Reading an arginine-rich toxin surface through an antibody interface

Let's begin with R57, an arginine on an exposed loop of our target. In the starting model, five acidic side chains of an antibody heavy chain form salt bridges with the target here, and four of them reach this one residue. The target is a toxin of the RelE/ParE family from Chitinophagaceae, a family known from bacterial toxin-antitoxin systems.

Target toxin: MIYNVVFSDRSRKELEESWAWYEERQYGLGDRFSEAVINVIEQIETDPDKGLSRNTRFREAIVKTFPFLVIYRVDKQDKVIFIHSIFHSNRNPRGKYKV

The binder is an antibody Fv, a heavy and a light variable domain. I number each chain straight through from its first residue, so these are not standard antibody numbers.

Starting binder, heavy then light: VH: QVQLKESGPGLVAPSQSLSITCTVSGLSLDDSIFNWVRQPPGKGLEWLGMIDDDGFKNYNSTLKSRLSISKDNSKSQIFLKMNSLQTIDDARYYCVRQKDDDDPYDYWGQGTLVTVSA VL: QAVVTQESALTTSPGETVTLTCRSSTGAVTDRNGANWVQEKPDHLFTGLIGATSNRAPGVPARFSGSLIGDKAALTITGAQTEDEAIYFCALFENDTIVFGGGTKLTVL

This is the structural model for those sequences.
């Protein structure tokens, strides 16, 4: 089964902001961060149910090396993996599922 | 004032389909998760499924093949359809609101009784 | 398939502290189970109390609190009142679905 990956407005913004934050600290670190996120998303495409199931909508996958979670849901009917958030683990967890 | 009201057929013949409508007032369907829950006579509660603001759905895994949840935002209505009813499906059916995934099941309708009988 | 177990009945007195528990057949209850607590009064009057283990609904009295105690989710009523006499259901997220417990009938004498 081939799933289409769709980023929410929130996750797109979070990815851009976090990339910029890392790149400002060290040249090329933003790209390493983005590659780590992409690697997790590719794993999700291969096995959409692999991430830790947290509630009736969302699963979580750990971004390797970086303190982030990919929060996503799987629409098996429409064959969509919806990336809700690239969530920094130090943020208030009450904000995980907000738009 | 938030109100959820279920409307259903009352009596359903065996092997027929059930359709229940939840009419919502006092809040938008665009900012909440709505759940369907049933209570068989003299028994506890059973979760059936949910629909969120974007139309994403999830269902009780044991009932998934018989369930369909949908909504009509313009009418402020949420629908439950269940196929192939048997007497085990006798229950009071509730529409239940949840603001977000970490929030309580805070608003409940009064429920509609469904009896499966010939 | 997960079975969620609650005490079938508990009795307390006004002013006492009582703790209701919620256990899973598959293992320890953690924050990952997102425990919800719901109160049922006659006639089919349901009120949501707690979500995500400890998140109290607006308007629910502060005497109701949710927590994890050992391997179980818990609802604690600190200073029970006669109006708290009700049936209390817990619900756990388990294997991609929500599983309700059988409910605890709380009597306040």
């Amino acid at each position: 089964m081939i799933y289409n990956v769709v980023f929410s407005d929130r996750s797109r913004k979070e990815l851009e902001e976090s990339w910029a934050w890392y790149e400002e600290r060290q040249y090329g670190l933003g790209d390493r961060f983005s590659e780590a996120v992409i690697n997790v998303i590719e794993q999700i495409e291969t096995d959409p149910d692999k991430g830790l199931s947290r509630n009736t909508r969302f699963r979580e996958a750990i971004v390797k090396t970086f303190p982030f979670l990919v929060i996503y849901r799987v629409d098996k009917q429409d064959k969509v993996i919806f990336i809700h958030s690239i969530f920094h683990s130090n943020r208030n967890p009450r904000g995980k599922y907000k738009v | 004032q938030v109100q959820l009201k279920e409307s259903g057929p009352g009596l359903v013949a065996p092997s027929q389909s059930l359709s229940i409508t939840c009419t919502v007032s006092g809040l938008s369907l665009d900012d909440s998760i709505f759940n369907w829950v049933r209570q068989p006579p003299g028994k506890g509660l059973e979760w059936l499924g949910m629909i969120d603001d974007d139309g994403f759905k999830n269902y009780n895994s044991t009932l998934k093949s018989r369930l369909s949840i949908s909504k009509d935002n313009s009418k402020s209505q949420i629908f439950l359809k269940m196929n192939s009813l048997q007497t085990i499906d006798d229950a009071r059916y509730y529409c239940v609101r949840q603001k977000d995934d970490d929030d309580p099941y805070d608003y409940w309708g009064q429920g509609t009784l469904v009896t499966v009988s010939a | 398939q997960a079975v969620v177990t609650q005490e079938s009945a508990l009795t307390t007195s006004p002013g006492e502290t009582v703790t209701l528990t919620c256990r899973s057949s598959t293992g320890a209850v953690t924050d990952r189970n997102g425990a919800n607590w719901v109160q049922e009064k006659p006639d089919h009057l349901f009120t949501g109390l707690i979500g995500a283990t400890s998140n109290r609904a607006p308007g629910v009295p502060a005497r109701f609190s949710g927590s994890l105690i050992g391997d179980k989710a818990a609802l604690t009523i600190t200073g029970a009142q006669t109006e708290d006499e009700a049936i209390y259901f817990c619900a756990l997220f388990e294997n991609d679905t929500i599983v309700f417990g059988g409910g605890t009938k709380l009597t306040v004498l």

Around R57 the site is strongly basic, with R54, R59, R73, R94 and K98, but it also offers T56, F58 and Y97. The heavy chain covers R57, R73 and the Y97/K98 stretch. The light chain covers L52 to T56 and reaches R59 and R94. Everything here is computed, structures and outcomes alike: we hear how binding is predicted to change, and nobody has measured it. Each round starts from the best design so far.

Round one is heavy D52N. D52 sits in CDR-H2, where it packs against target R57 and forms a salt bridge with it. For the D52N variant, the interface is predicted to bind much worse, so D52 stays. The model finds no reliable placement for N52. Asparagine is close to aspartate in size but has no charge, so the lost attraction to R57 is the likely reason.

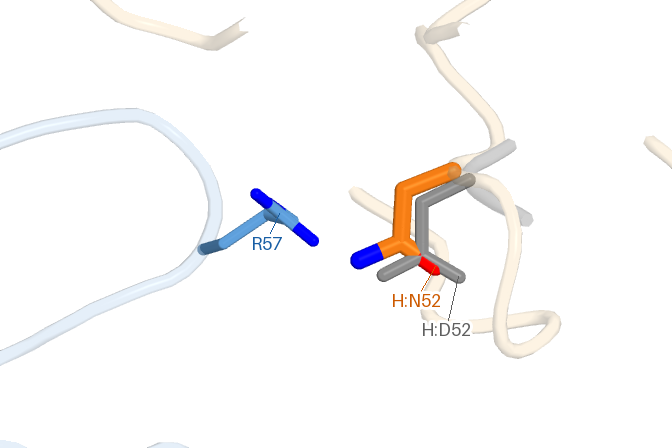
Heavy D52N beside target R57, laid onto the earlier design's pose, with the old side chain gray, the new one orange and the target blue. Here and below, any dashes link polar atoms that lie close in one sampled model; the text follows the consensus of the predictions, so the two can differ.

Round two stays in CDR-H2 with heavy D53Q/D54V. D53 forms a salt bridge with R57, and D54 forms one with R73. Modeling suggests that, upon D53Q/D54V, the binder loses affinity for the target, and both aspartates are kept. Q53 still hydrogen-bonds to R57, while V54 hardly reaches R73. Two negative charges have gone from a basic patch, which probably hurts, though the pair can't tell us which one matters more.

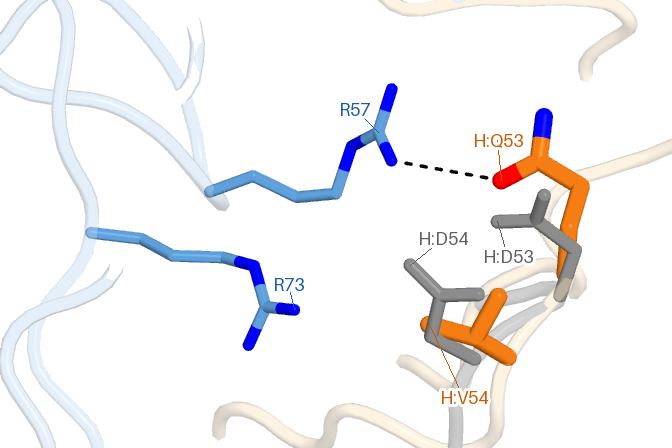
Heavy D53Q and D54V, with target R57 and R73.

Round three takes one substitution from each chain: heavy F56Y/light R32E. F56, in CDR-H2, packs on R57 and R73. Light R32, in CDR-L1, packs on L52 and R54, with its positive charge uncomfortably near that of R54. We try F56Y/R32E, and predicted binding drops; neither is carried forward. Y56 keeps both of its partners, and E32 even gains a salt bridge with R54. On paper that looks like an improvement, so the contacts don't explain this result.

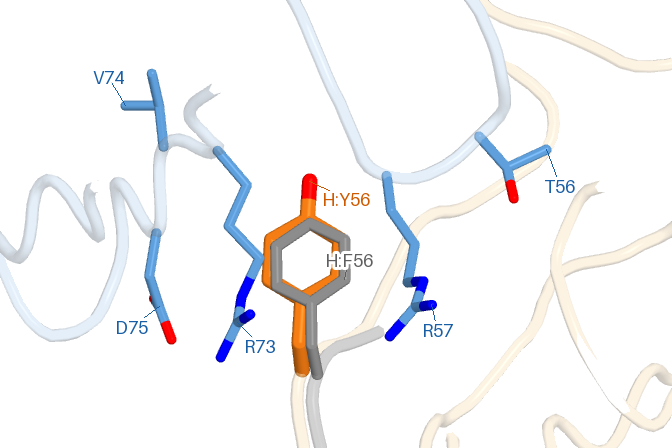
Heavy F56Y, with target T56, R57, R73, V74 and D75.

Round four is heavy D52R/light I98S. D52 we know: packing and a salt bridge at R57. Light I98, in CDR-L3, packs on T56. For the D52R/I98S variant, binding is predicted to be much worse, and the best design so far is unchanged. Neither new side chain settles into a dependable position. An arginine facing R57 should repel it, a plausible main cause, but the loss of greasy I98 may contribute too.

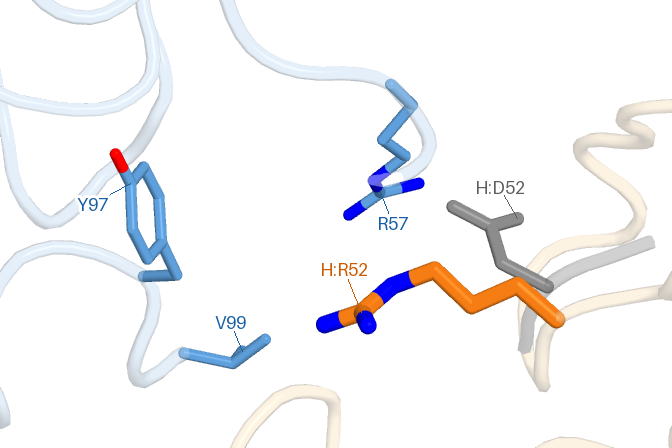
Heavy D52R, with target R57, Y97 and V99.

Round five moves to CDR-H3 with heavy D101A. D101 packs on N55, F58 and Y97 and forms a salt bridge with R57. Modeling suggests a large loss of affinity upon D101A, so the aspartate remains. A101 has no trustworthy placement in the model. Alanine has neither the charge nor the reach of aspartate, which probably accounts for the drop.

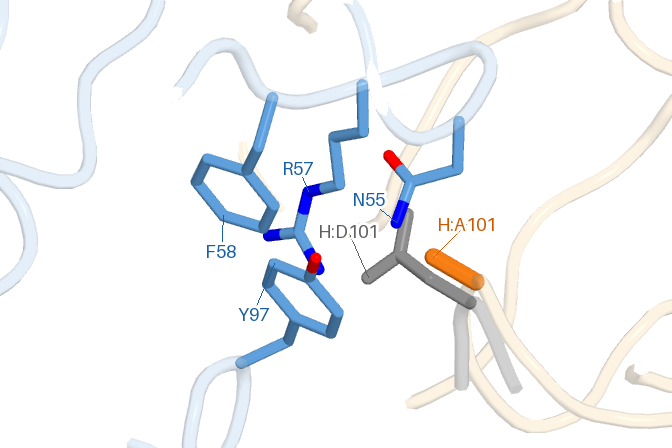
Heavy D101A, with target N55, R57, F58 and Y97.

Round six keeps the charge and lengthens the side chain: heavy D54E/D101E. D54 pairs with R73; D101 pairs with R57 and packs among N55, F58 and Y97. We try D54E/D101E, and binding falls sharply, per the model. Both aspartates stay. The model can't place either glutamate with confidence. The extra length may not fit, which would mean that charge alone isn't enough, but the two positions aren't separated here.

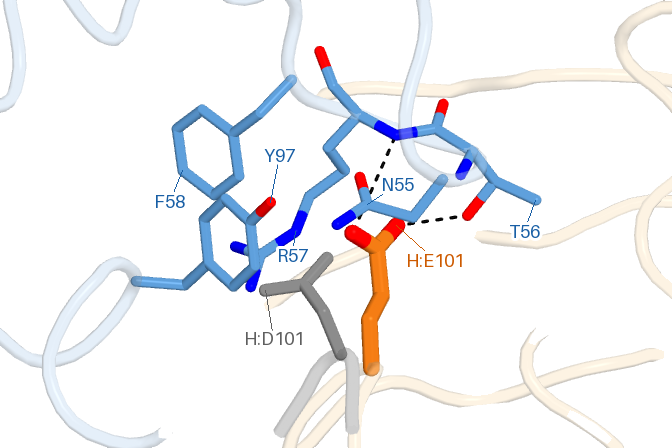
Heavy D101E, with target N55, T56, R57, F58 and Y97.

Round seven is heavy D52E/light R32N. D52 holds R57, while light R32 lies along L52 and R54 despite the like charges. For the D52E/R32N variant, the interface is again predicted to bind much worse, and both original residues are retained. Neither E52 nor N32 has a position we can rely on. Glutamate keeps the negative charge, so its added size is one possible culprit; the shorter, neutral N32 is another.

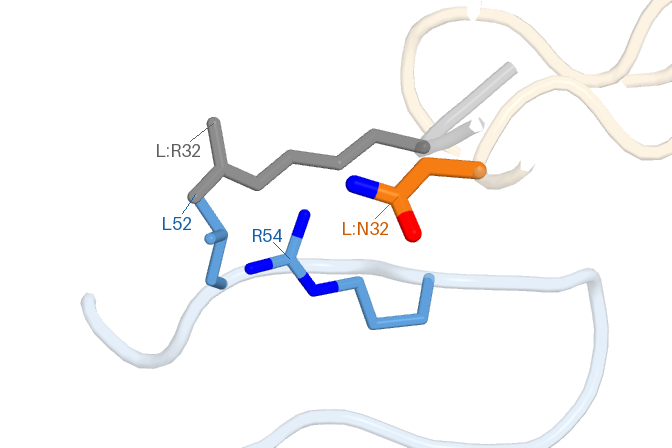
Light R32N, with target L52 and R54.

Round eight is heavy D100F, in CDR-H3. D100 forms salt bridges with both R57 and K98. Modeling suggests that, upon D100F, the binder gains affinity for the target, and F100 goes into the best design so far. Both salt bridges disappear, and F100 packs on K98 instead. Perhaps a large nonpolar surface is worth more here than one more acid, since R57 keeps its other acidic partners.

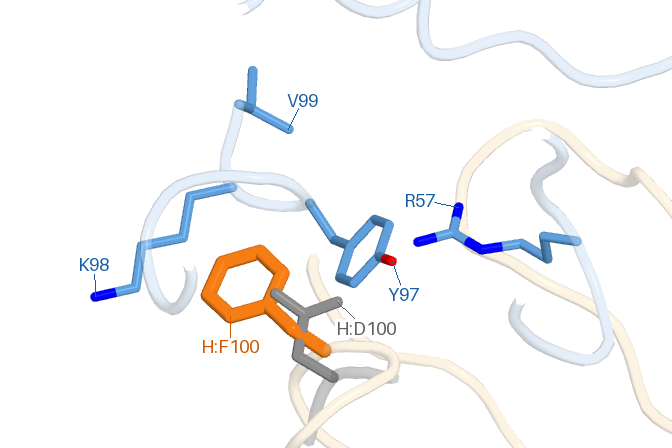
Heavy D100F, with target R57, Y97, K98 and V99.

Round nine builds on that with heavy F100L/light S54D. F100 packs on K98. Light S54, in CDR-L2, comes only marginally near R94. We try F100L/S54D, and predicted binding rises; both substitutions are carried forward. L100 now packs on Y97 as well as K98, and D54 of the light chain forms a salt bridge with R94. An acid opposite an arginine makes sense, as does a nonpolar side chain beside Y97, but we can't divide the gain between them.

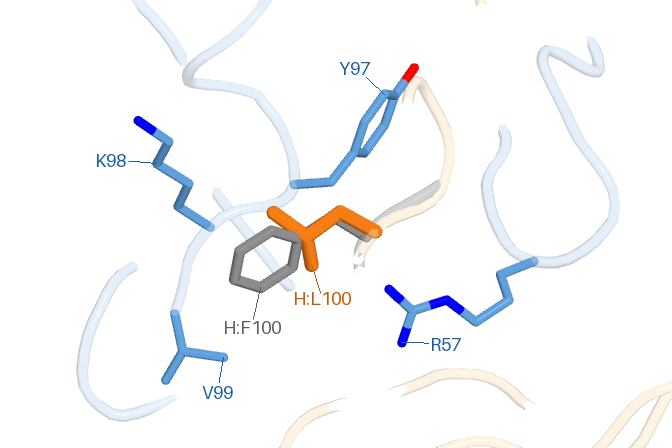
Heavy F100L, with target R57, Y97, K98 and V99.

Round ten is heavy D102I/light F93Y. D102, in CDR-H3, packs on Y97. Light F93, in CDR-L3, packs across S53, R54, N55 and T56. For the D102I/F93Y variant, binding is predicted to be much worse, so neither substitution is kept. Both new side chains lack a reliable pose. Tyrosine adds a polar hydroxyl to F93's ring, and isoleucine removes an acid near K98; either could be costly.

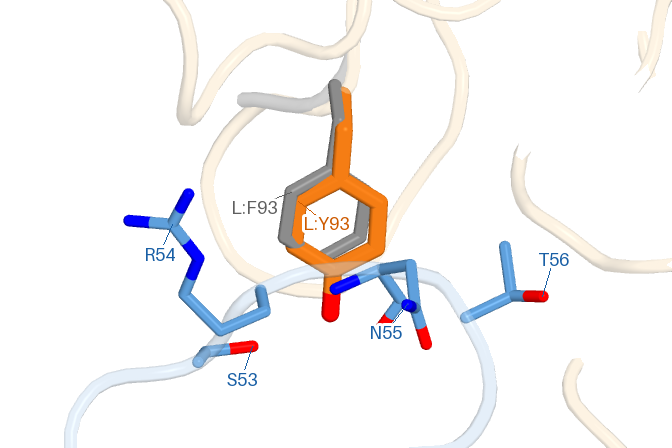
Light F93Y, laid onto the earlier design's pose, with target S53, R54, N55 and T56.

Round eleven is heavy F56W/L100Y. F56 now packs on R57, R73 and D75, and L100 on Y97 and K98. Modeling suggests that, upon F56W/L100Y, affinity for the target falls, and F56 and L100 remain. W56 adds V74 to its packing and hydrogen-bonds to the backbone of T56, and D52 gains a salt bridge with R73. Y100, however, keeps K98 and loses Y97. That lost packing may matter, but the contacts as a whole don't account for the drop.

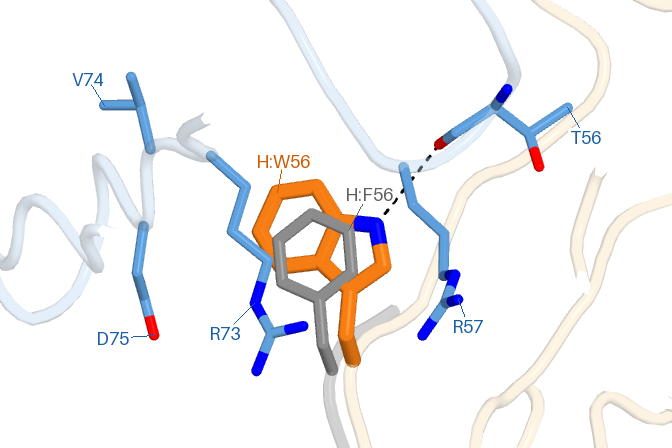
Heavy F56W, with target T56, R57, R73, V74 and D75.

Round twelve returns to CDR-H3 with heavy D101S. D101 still packs on N55, F58 and Y97 and pairs with R57. We try D101S, and binding drops steeply, per the model; D101 stays. This time the new residue is placed: S101 packs on N55 and Y97 and hydrogen-bonds to R57. It loses F58 and the salt bridge, so a neutral hydrogen bond is probably a poor substitute for the charge.

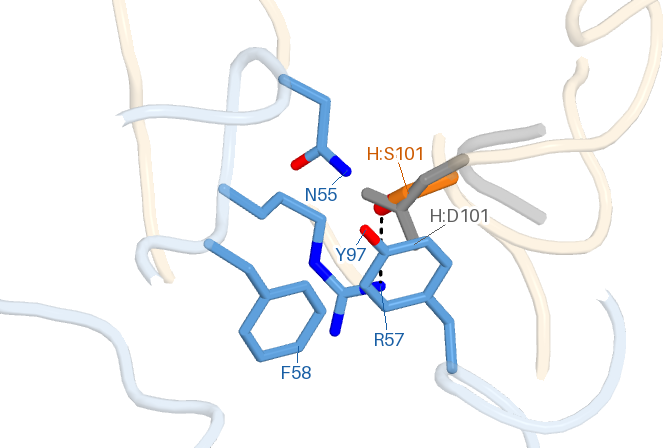
Heavy D101S, with target N55, R57, F58 and Y97.

Round thirteen is heavy D54Y, on its own. D54 forms the salt bridge with R73. For the D54Y variant, the interface is predicted to bind worse, and the aspartate is kept. Y54 makes only slight contact with R73 and V99. The ring brings bulk but no negative charge, which likely leaves R73 poorly matched.

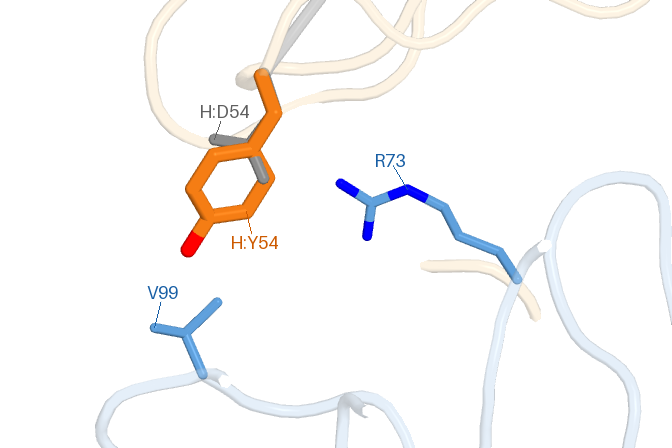
Heavy D54Y, with target R73 and V99.

Round fourteen is light N55D/F93R. N55, in CDR-L2, packs on R94 and hydrogen-bonds to it; F93 packs along S53 to T56. Modeling suggests that, upon N55D/F93R, the binder loses much of its affinity, so both residues stay. Neither replacement can be placed with confidence. R93 would put a positive charge near R54, a likely problem, though N55D can't be cleared of blame.

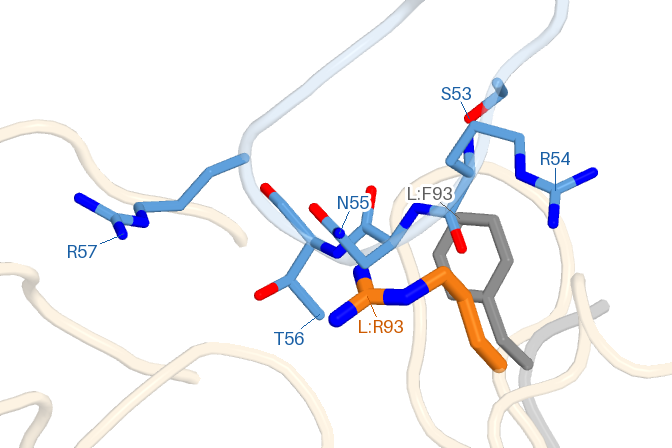
Light F93R, laid onto the earlier design's pose, with target S53, R54, N55, T56 and R57.

Round fifteen is heavy F56Y, now alone. F56 packs on R57, R73 and D75. We try F56Y, and binding holds steady, per the model; with no gain, F56 is kept. Y56 packs on the same three residues, so the aromatic ring is probably what counts. This also hints that light R32E was the costly half of round three, though the background has changed since then.

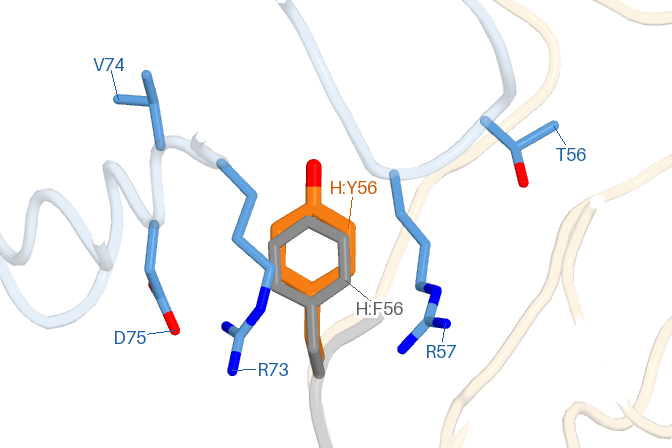
Heavy F56Y, with target T56, R57, R73, V74 and D75.

Round sixteen is heavy I33M/D53S. I33, in CDR-H1, packs on R57, and D53 forms a salt bridge with it. For the I33M/D53S variant, binding is predicted to be about the same, and the originals stay. M33 still packs on R57, while S53 has no lasting contact with the target. R57 has other acidic partners, so D53's may be partly redundant.

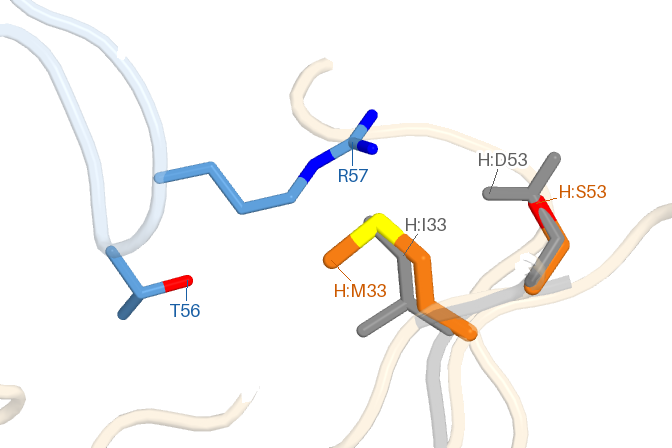
Heavy I33M and D53S, with target T56 and R57.

So the best design overall is the one from round nine. It differs from the start by heavy D100L and light S54D, and it is predicted to bind far better.

Final binder, heavy then light: VH: QVQLKESGPGLVAPSQSLSITCTVSGLSLDDSIFNWVRQPPGKGLEWLGMIDDDGFKNYNSTLKSRLSISKDNSKSQIFLKMNSLQTIDDARYYCVRQKLDDDPYDYWGQGTLVTVSA VL: QAVVTQESALTTSPGETVTLTCRSSTGAVTDRNGANWVQEKPDHLFTGLIGATDNRAPGVPARFSGSLIGDKAALTITGAQTEDEAIYFCALFENDTIVFGGGTKLTVL

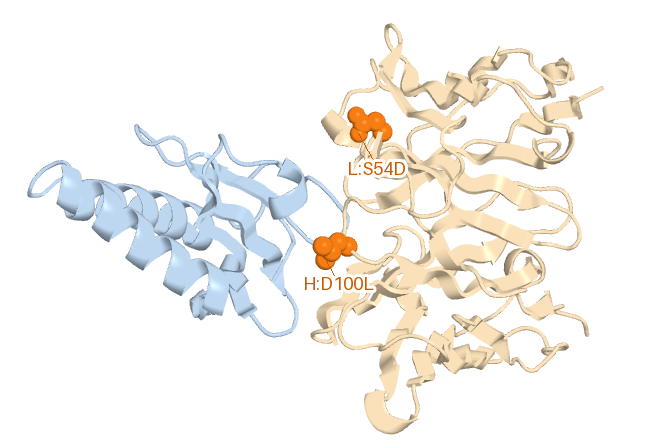
The whole final complex, target pale blue and binder pale orange, with the side chains that differ from the start as orange spheres.

What does this target want from a binder? The predictions favor aspartates where the heavy chain meets the arginines. D101 is the firmest case: alanine and serine each fail badly alone, and glutamate fails in a pair. D52 looks similar, with asparagine failing alone and arginine and glutamate in pairs. D54 should keep its acid for R73; D53 seems more forgiving. At heavy 56, favor an aromatic ring: phenylalanine and tyrosine look equivalent, and tryptophan remains unsettled. At heavy 100, beside Y97 and K98, favor a nonpolar side chain over an acid.

On the light chain, an acid at 54 facing R94 is promising, though it was only tested alongside F100L. F93 is best left as phenylalanine, and R32, N55 and I98 are best left alone, with the caution that each was changed only in company. Above all, avoid giving up the acids at heavy 52 and 101, and don't assume that a longer acid will do the same job.